Student: The target is a phage tail assembly chaperone from Burkholderiaceae: MLITIIREKYPVLEHGRDFFVGHPIDERSGKQCGEPFIAVWRSTEIAQPDADLLRQEFSANEGTYRTLLARTYRDRLLRASDARVNVPPDAPESFRANAAAWEQYRQALRELTGQPGFPFDIQWPVAPV

The starting antibody Fv, numbered sequentially along each chain, is: VH: EVQLVESGGGLVQPGKSLKLSCEASGFYFYFSDDHWVRQAPGRGLESVAYINDVGSEIKYADAVKGRFTVSRDNAKNLLFLQMNILKSEDTAMYYCAREYEDIPYWGQGTMVTVSS VL: DIQMTQSPSSLPASLGDRVTINCQASQDIRSFLNWYQQKPGKAPKLLIYYAPLLLDGVPSRFSGSGSGRDSSFTISSLESEDIGSYYCQQSYSPPLTFGPGTKLEIK

Here is the predicted structure of the unmutated complex.
């Protein structure tokens, strides 16, 4: 999540170009064994932020950050399905039924933010086959 | 904490099918690009299948095209590999790998043995 | 697909030696290169990502460098526990592709 916080606060910076976040992994178990940290910071215009303060900000605003992430992913799913709903009304029934199923999926995505558990417990719609 | 667990391997006869699963646990999987990678005994690592985070881009190794299908269920944090028309050449340890925040995480692997 | 090559394929070395493994991509991959160690009978382990970033807990005798098409992996002083196979892997463009591996053996 540290990458997401930095991208939100400094949208001109790119992970993998301007900063790198490390994940401490226990070599023997292969499990993450500590908090993510800023391994490299290359910007000269923006001072390197304190990772602990960023994590405190995330904890204080967790609902906001989870909402931003969920809406970003939802919008990518909507965009990825744009072509699925574009069929002529005189197309064969199997095409129209498939497009209708994709329209229901897209509507469920548009209503995502209205779910009772949003943004902490999200029931993601399942894409049609 | 990110963890990956593969399942569904086993011993099967040529021409049969298996479905592998990879269950992920952890935070923020919505932006992961997913891979199946295999290693035949005594051989190197070979990428088998790729699917991006929204499922809009899929790629396969030439050796498995038309026989294997990768899919994902992002609601359940599951990655699948449907393996049809299995051949002895498909015998390998199969790993799932997920690139989360530009870090590839690997499961421990599940063994698939295709033998008469 | 991006083709990865790796040299040498086999590397016998003595304890305490500096060893270097080279990796080359078929196109510019910038710094999107990872290095893995695989010990006999075990799953591969990521040691270095985004050349030159070491994962936490990886000994400082391991290092990686490179950008563009050419990368290298170095062990500054070989130890007996370093026996195994080493793979480079690009993550610039899907699908992920791997070098053929370097088998490191202690003389």
């Amino acid at each position: 999540m540290l990458i997401t916080i930095i991208r939100e606060k400094y949208p001109v910076l790119e992970h993998g170009r301007d900063f790198f976040v490390g994940h401490p992994i226990d070599e023997r178990s292969g499990k993450q064994c500590g908090e993510p940290f800023i391994a490299v910071w290359r910007s000269t215009e923006i001072a390197q932020p304190d990772a602990d303060l960023l994590r405190q900000e995330f904890s204080a605003n967790e609902g906001t950050y989870r909402t931003l992430l969920a809406r970003t992913y939802r919008d990518r799913l909507l965009r990825a399905s744009d072509a699925r709903v574009n069929v002529p009304p005189d197309a064969p029934e199997s095409f129209r039924a498939n497009a209708a199923a994709w329209e229901q999926y897209r509507q469920a995505l548009r209503e995502l933010t209205g779910q009772p558990g949003f943004p902490f417990d999200i029931q993601w719609p399942v894409a049609p086959v | 904490e990110v963890q990956l667990v593969e399942s569904g391997g086993g011993l099967v006869q040529p021409g049969k099918s298996l479905k592998l699963s990879c269950e992920a646990s952890g935070f923020y999987f919505y932006f992961s690009d997913d891979h199946w990678v295999r290693q035949a005994p005594g051989r190197g690592l070979e990428s088998v299948a790729y699917i991006n985070d929204v499922g809009s881009e899929i790629k396969y190794a030439d050796a498995v095209k038309g026989r294997f299908t990768v899919s994902r269920d992002n609601a359940k944090n599951l990655l699948f590999l449907q393996m049809n028309i299995l051949k002895s050449e498909d015998t390998a340890m199969y790993y799932c790998a997920r690139e989360y925040e530009d870090i590839p995480y690997w499961g421990q692997g599940t063994m698939v043995t295709v033998s008469s | 697909d991006i083709q990865m090559t790796q040299s040498p394929s086999s590397l016998p070395a003595s304890l305490g030696d500096r060893v270097t493994i080279n990796c080359q991509a078929s196109q510019d991959i910038r710094s999107f290169l990872n290095w893995y160690q695989q010990k006999p009978g075990k799953a591969p382990k990521l040691l270095i990502y985004y050349a030159p970033l070491l994962l936490d807990g990886v000994p400082s005798r391991f290092s990686g460098s490179g950008s563009g098409r050419d990368s290298s992996f170095t062990i500054s002083s070989l130890e007996s526990e370093d026996i195994g196979s080493y793979y480079c892997q690009q993550s610039y463009s899907p699908p992920l592709t791997f070098g053929p591996g370097t088998k490191l053996e202690i003389k």

How does it sit?

Tutor: Every structure and outcome here, including any statement about binding, is computed rather than measured. Heavy-chain Y30, F31, D53 and V54 cover the target's helical face from L69 to A80. Heavy-chain CDR-H3 meets the target's N-terminus, H15 and H23, while light-chain CDR-L2 lies along target F20 to I25 and A39.

Student: The first trial combines heavy-chain Y to R at position 30 with light-chain L to F at position 53, L to D at position 55 and D to E at position 56. What happens?

Tutor: It is predicted to bind more weakly, so the start remains the reference. No reliable pose emerges. Heavy-chain Y30 lay against target Y73 and W124, and light-chain L55 against target I25. Charges may suit these hydrophobic spots poorly, but no substitution is isolated.

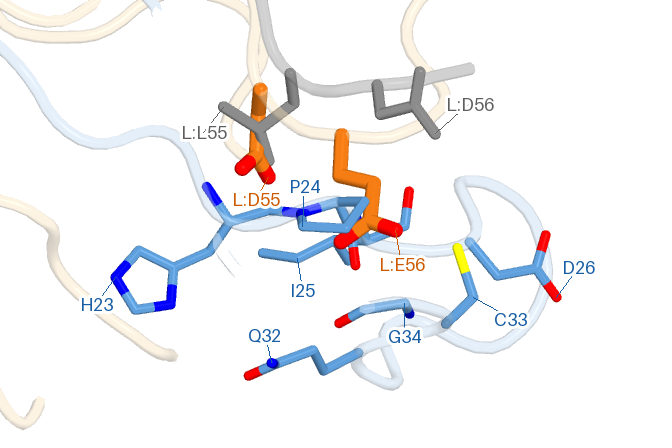
Light-chain D56E and L55D are overlaid on the earlier pose near target P24, I25 and D26, with old side chains gray, new ones orange and target residues blue. Here and below, any dashes link polar atoms that lie close in one sampled model; the text counts only contacts that most of the models share.

Student: And heavy-chain E to K at position 101?

Tutor: Binding is less likely, by the model. The glutamate hydrogen-bonded to target H23 and the M1 backbone; with lysine, the pose is uncertain. The target's N-terminus probably favors a negative hydrogen-bond acceptor over a positive donor.

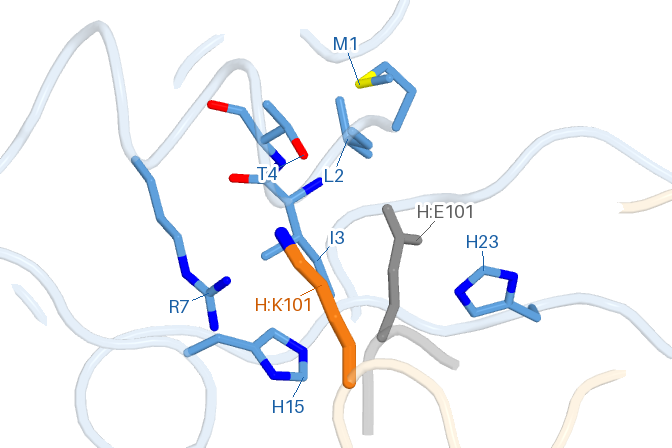
Heavy-chain E101K is overlaid on the earlier pose near target M1, I3 and H23.

Student: What about heavy-chain Y to M at position 30?

Tutor: Predicted binding is about the same, and tyrosine stays. Methionine touches the same target residues, Y73 and W124, suggesting that hydrophobic bulk matters more here than the ring.

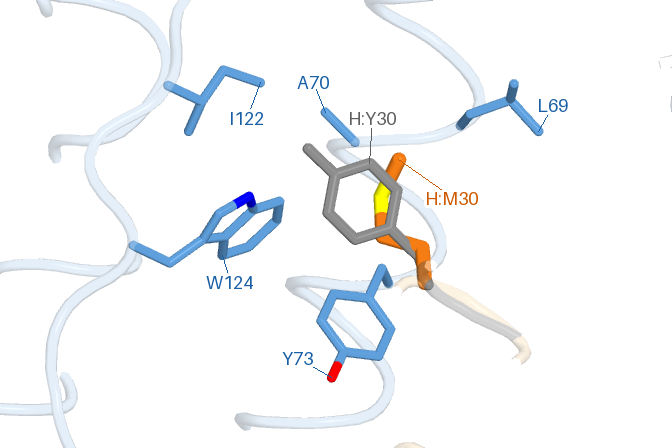
Heavy-chain Y30M is shown beside target Y73 and W124.

Student: Suppose the heavy chain takes F to R at position 27, Y to L at position 28 and V to H at position 54?

Tutor: That is predicted to bind more weakly, and the model cannot place it reliably. Heavy-chain F27 had no lasting target contact, Y28 touched target M1, and V54 nestled among target Y73, R76, L77 and A80. Polar histidine might fit that patch badly, or arginine might disturb CDR-H1.

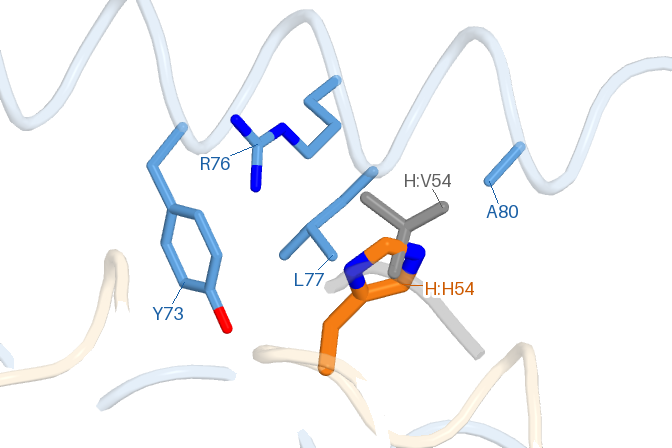
Heavy-chain V54H is shown with target Y73, R76, L77 and A80.

Student: How does heavy-chain I to F at position 103 fare?

Tutor: It is predicted to bind more tightly and becomes the reference. Isoleucine reached target H23, whereas the broader ring spans H23 and I25, plausibly burying more surface. Heavy-chain E101 also gains a hydrogen bond to the target's L2 backbone.

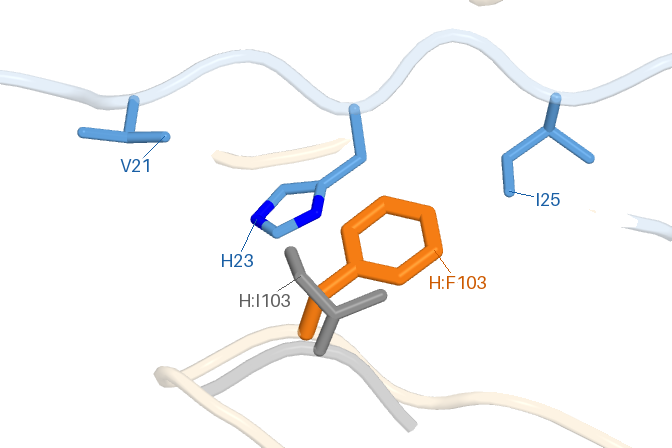
Heavy-chain I103F is shown beside target H23 and I25.

Student: Next come heavy-chain V to I at position 54, E to G at position 101 and Y to M at position 105, with light-chain Y to Q at position 49.

Tutor: The model finds this far less likely to bind and gives no dependable pose. Glycine cannot reproduce heavy-chain E101's side-chain hydrogen bonds along target M1 to T4, and light-chain Y49's ring no longer covers target G22. Either loss could contribute.

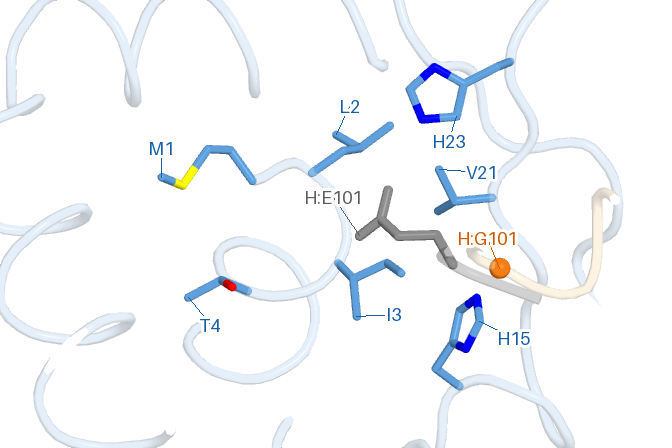
Heavy-chain E101G is shown with target M1 to T4 and H23.

Student: What of heavy-chain F to Y at position 31, E to V at position 101 and D to N at position 102?

Tutor: Predicted binding is far weaker, with the pose unresolved. Heavy-chain F31 rested against target L69, T72 and R76, and D102 hydrogen-bonded to target H15. Removing both CDR-H3 acids is a plausible cause, though the added hydroxyl may matter too.

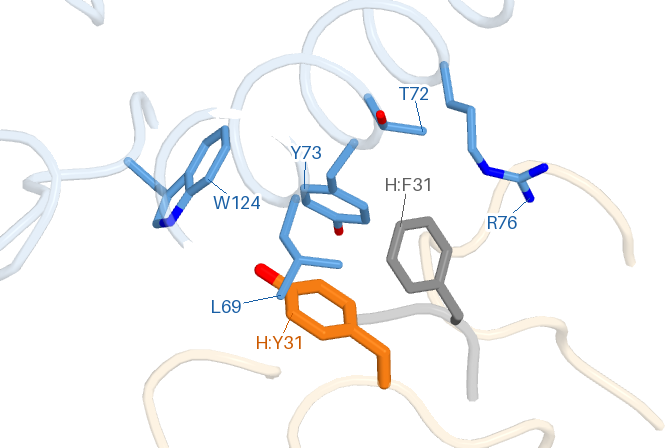
Heavy-chain F31Y is overlaid on the earlier pose near target L69, T72 and R76.

Student: And heavy-chain Y to L at position 28 alone?

Tutor: It is about as likely to bind, by the model, so the reference stands. A hydrogen bond to target R66 gives way to nonpolar contact with target M1, apparently an even trade.

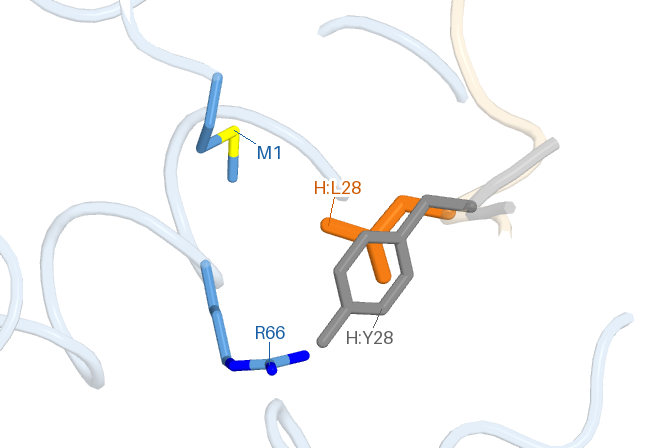
Heavy-chain Y28L is shown with target M1 and R66.

Student: What follows from heavy-chain Y to R at position 30, N to D at position 52 and F to Q at position 103?

Tutor: Far weaker predicted binding, and no trustworthy pose. Heavy-chain N52 had no lasting contact, but Y30 covered target L69, Y73 and W124, and F103 covered target H23 and I25. Polar replacements probably serve those surfaces poorly.

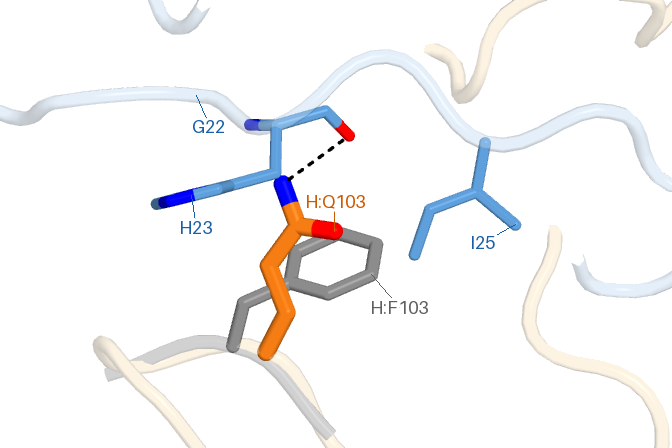
Heavy-chain F103Q is shown near target H23 and I25.

Student: Consider heavy-chain Y to F at position 28 and V to I at position 54, plus light-chain F to R at position 32 and D to Y at position 56.

Tutor: This is more likely to bind, by the model, and is the new reference. Both light-chain positions previously only grazed the target. Now R32 forms a salt bridge with target E14 and a hydrogen bond to the H15 backbone, while Y56 lies against target P24 and F37 and pairs backbones with I25. Heavy-chain F28 gives up the hydrogen bond to target R66, and I54 keeps most of valine's contacts. The light-chain gains look helpful, but the credit cannot be divided.

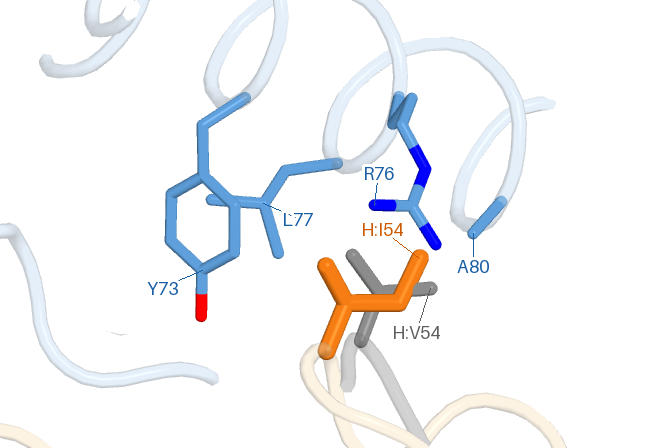
Heavy-chain V54I is shown with target Y73, R76, L77 and A80.

Student: What about light-chain R to K at position 30?

Tutor: Predicted binding is essentially unchanged, and arginine is kept. Lysine loses the salt bridge to target E14, so that particular bridge seems dispensable.

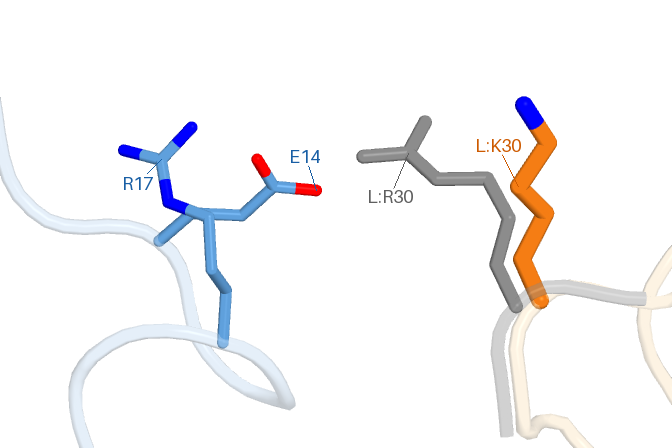
Light-chain R30K is shown near target E14 and R17.

Student: Now take heavy-chain S to N at position 32, with light-chain S to M at position 31 and L to F at position 53.

Tutor: The design is predicted to bind far more tightly and takes over as the reference. Light-chain F53 touches target F20 and A39, where leucine reached only F20. The other two positions make no lasting target contact before or after, though heavy-chain Y30 gains target L69 and A70. These modest changes do not fully explain so large a gain.

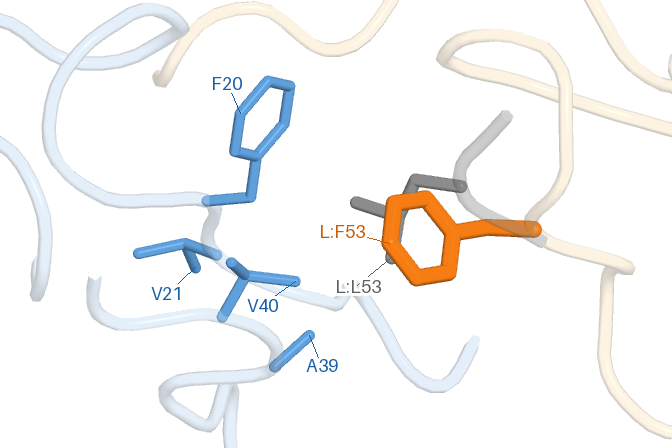
Light-chain L53F is shown beside target F20 and A39.

Student: And heavy-chain D to F at position 53 and Y to L at position 105, with light-chain Y to N at position 56?

Tutor: It is far less likely to bind, by the model, so the reference holds. The pose shifts. Heavy-chain F53 loses the salt bridge to target R76 and meets Y73 and W124, which heavy-chain F29 leaves. Light-chain N56 only brushes the target loop, losing backbone hydrogen bonds to I25 and E27. Heavy-chain position 105 is marginal either way.

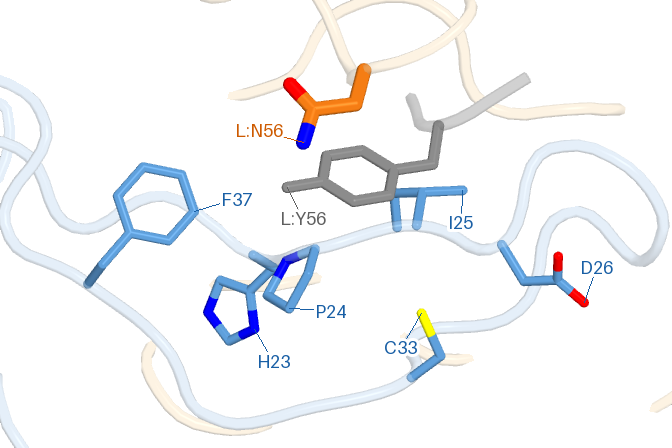
Light-chain Y56N is shown with target P24, I25 and C33.

Student: How about heavy-chain F to I at position 28 and F to L at position 29, with light-chain Y to H at position 49 and Y to I at position 56?

Tutor: The prediction is much weaker binding. Heavy-chain I28 keeps target M1 but loses R66 and L69, and L29 loses target Y73 and W124. Light-chain H49 and I56 lose hydrogen bonds to the target backbone. The smaller side chains seem to loosen both ends of the interface together.

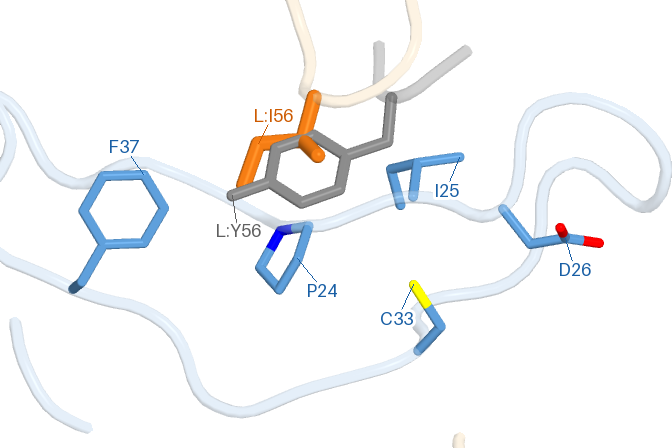
Light-chain Y56I is shown with target P24, I25 and F37.

Student: Which design is best overall?

Tutor: The reference from trial 12, predicted to bind far more tightly than the start. It carries the substitutions to heavy-chain F28, N32, I54 and F103 and light-chain M31, R32, F53 and Y56: VH: EVQLVESGGGLVQPGKSLKLSCEASGFFFYFNDDHWVRQAPGRGLESVAYINDIGSEIKYADAVKGRFTVSRDNAKNLLFLQMNILKSEDTAMYYCAREYEDFPYWGQGTMVTVSS VL: DIQMTQSPSSLPASLGDRVTINCQASQDIRMRLNWYQQKPGKAPKLLIYYAPFLLYGVPSRFSGSGSGRDSSFTISSLESEDIGSYYCQQSYSPPLTFGPGTKLEIK

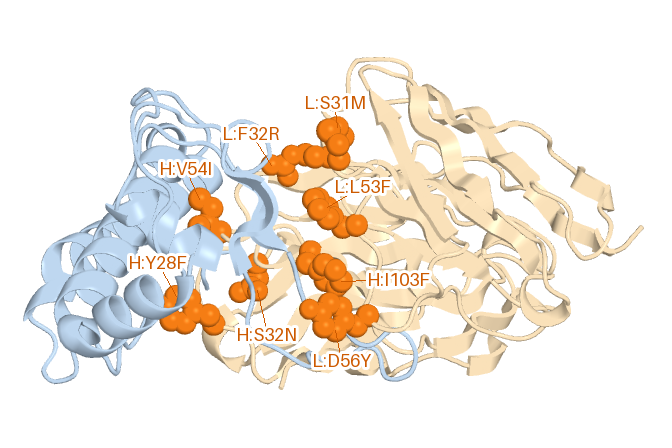
The final complex shows the target in pale blue, the binder in pale orange and side chains differing from the start as orange spheres.

Student: So what does this target want?

Tutor: The predictions favor large hydrophobic side chains at heavy-chain positions 28 to 31 and a branched one at 54, covering the target face around L69, Y73 and W124, with heavy-chain D53 pairing with target R76. They favor heavy-chain E101 at the target's N-terminus, D102 at target H15 and F103 across target H23 and I25. Light-chain aromatics at 49, 53 and 56 suit the target's F20 to I25 stretch, with light-chain R32 reaching the target's H15 backbone.

Only the preferences at heavy-chain 101 and 103 rest on single substitutions that changed the outcome. The predictions argue against reversing the charge at heavy-chain 101 and, less directly, against putting polar groups on the hydrophobic patches or shrinking several aromatics at once.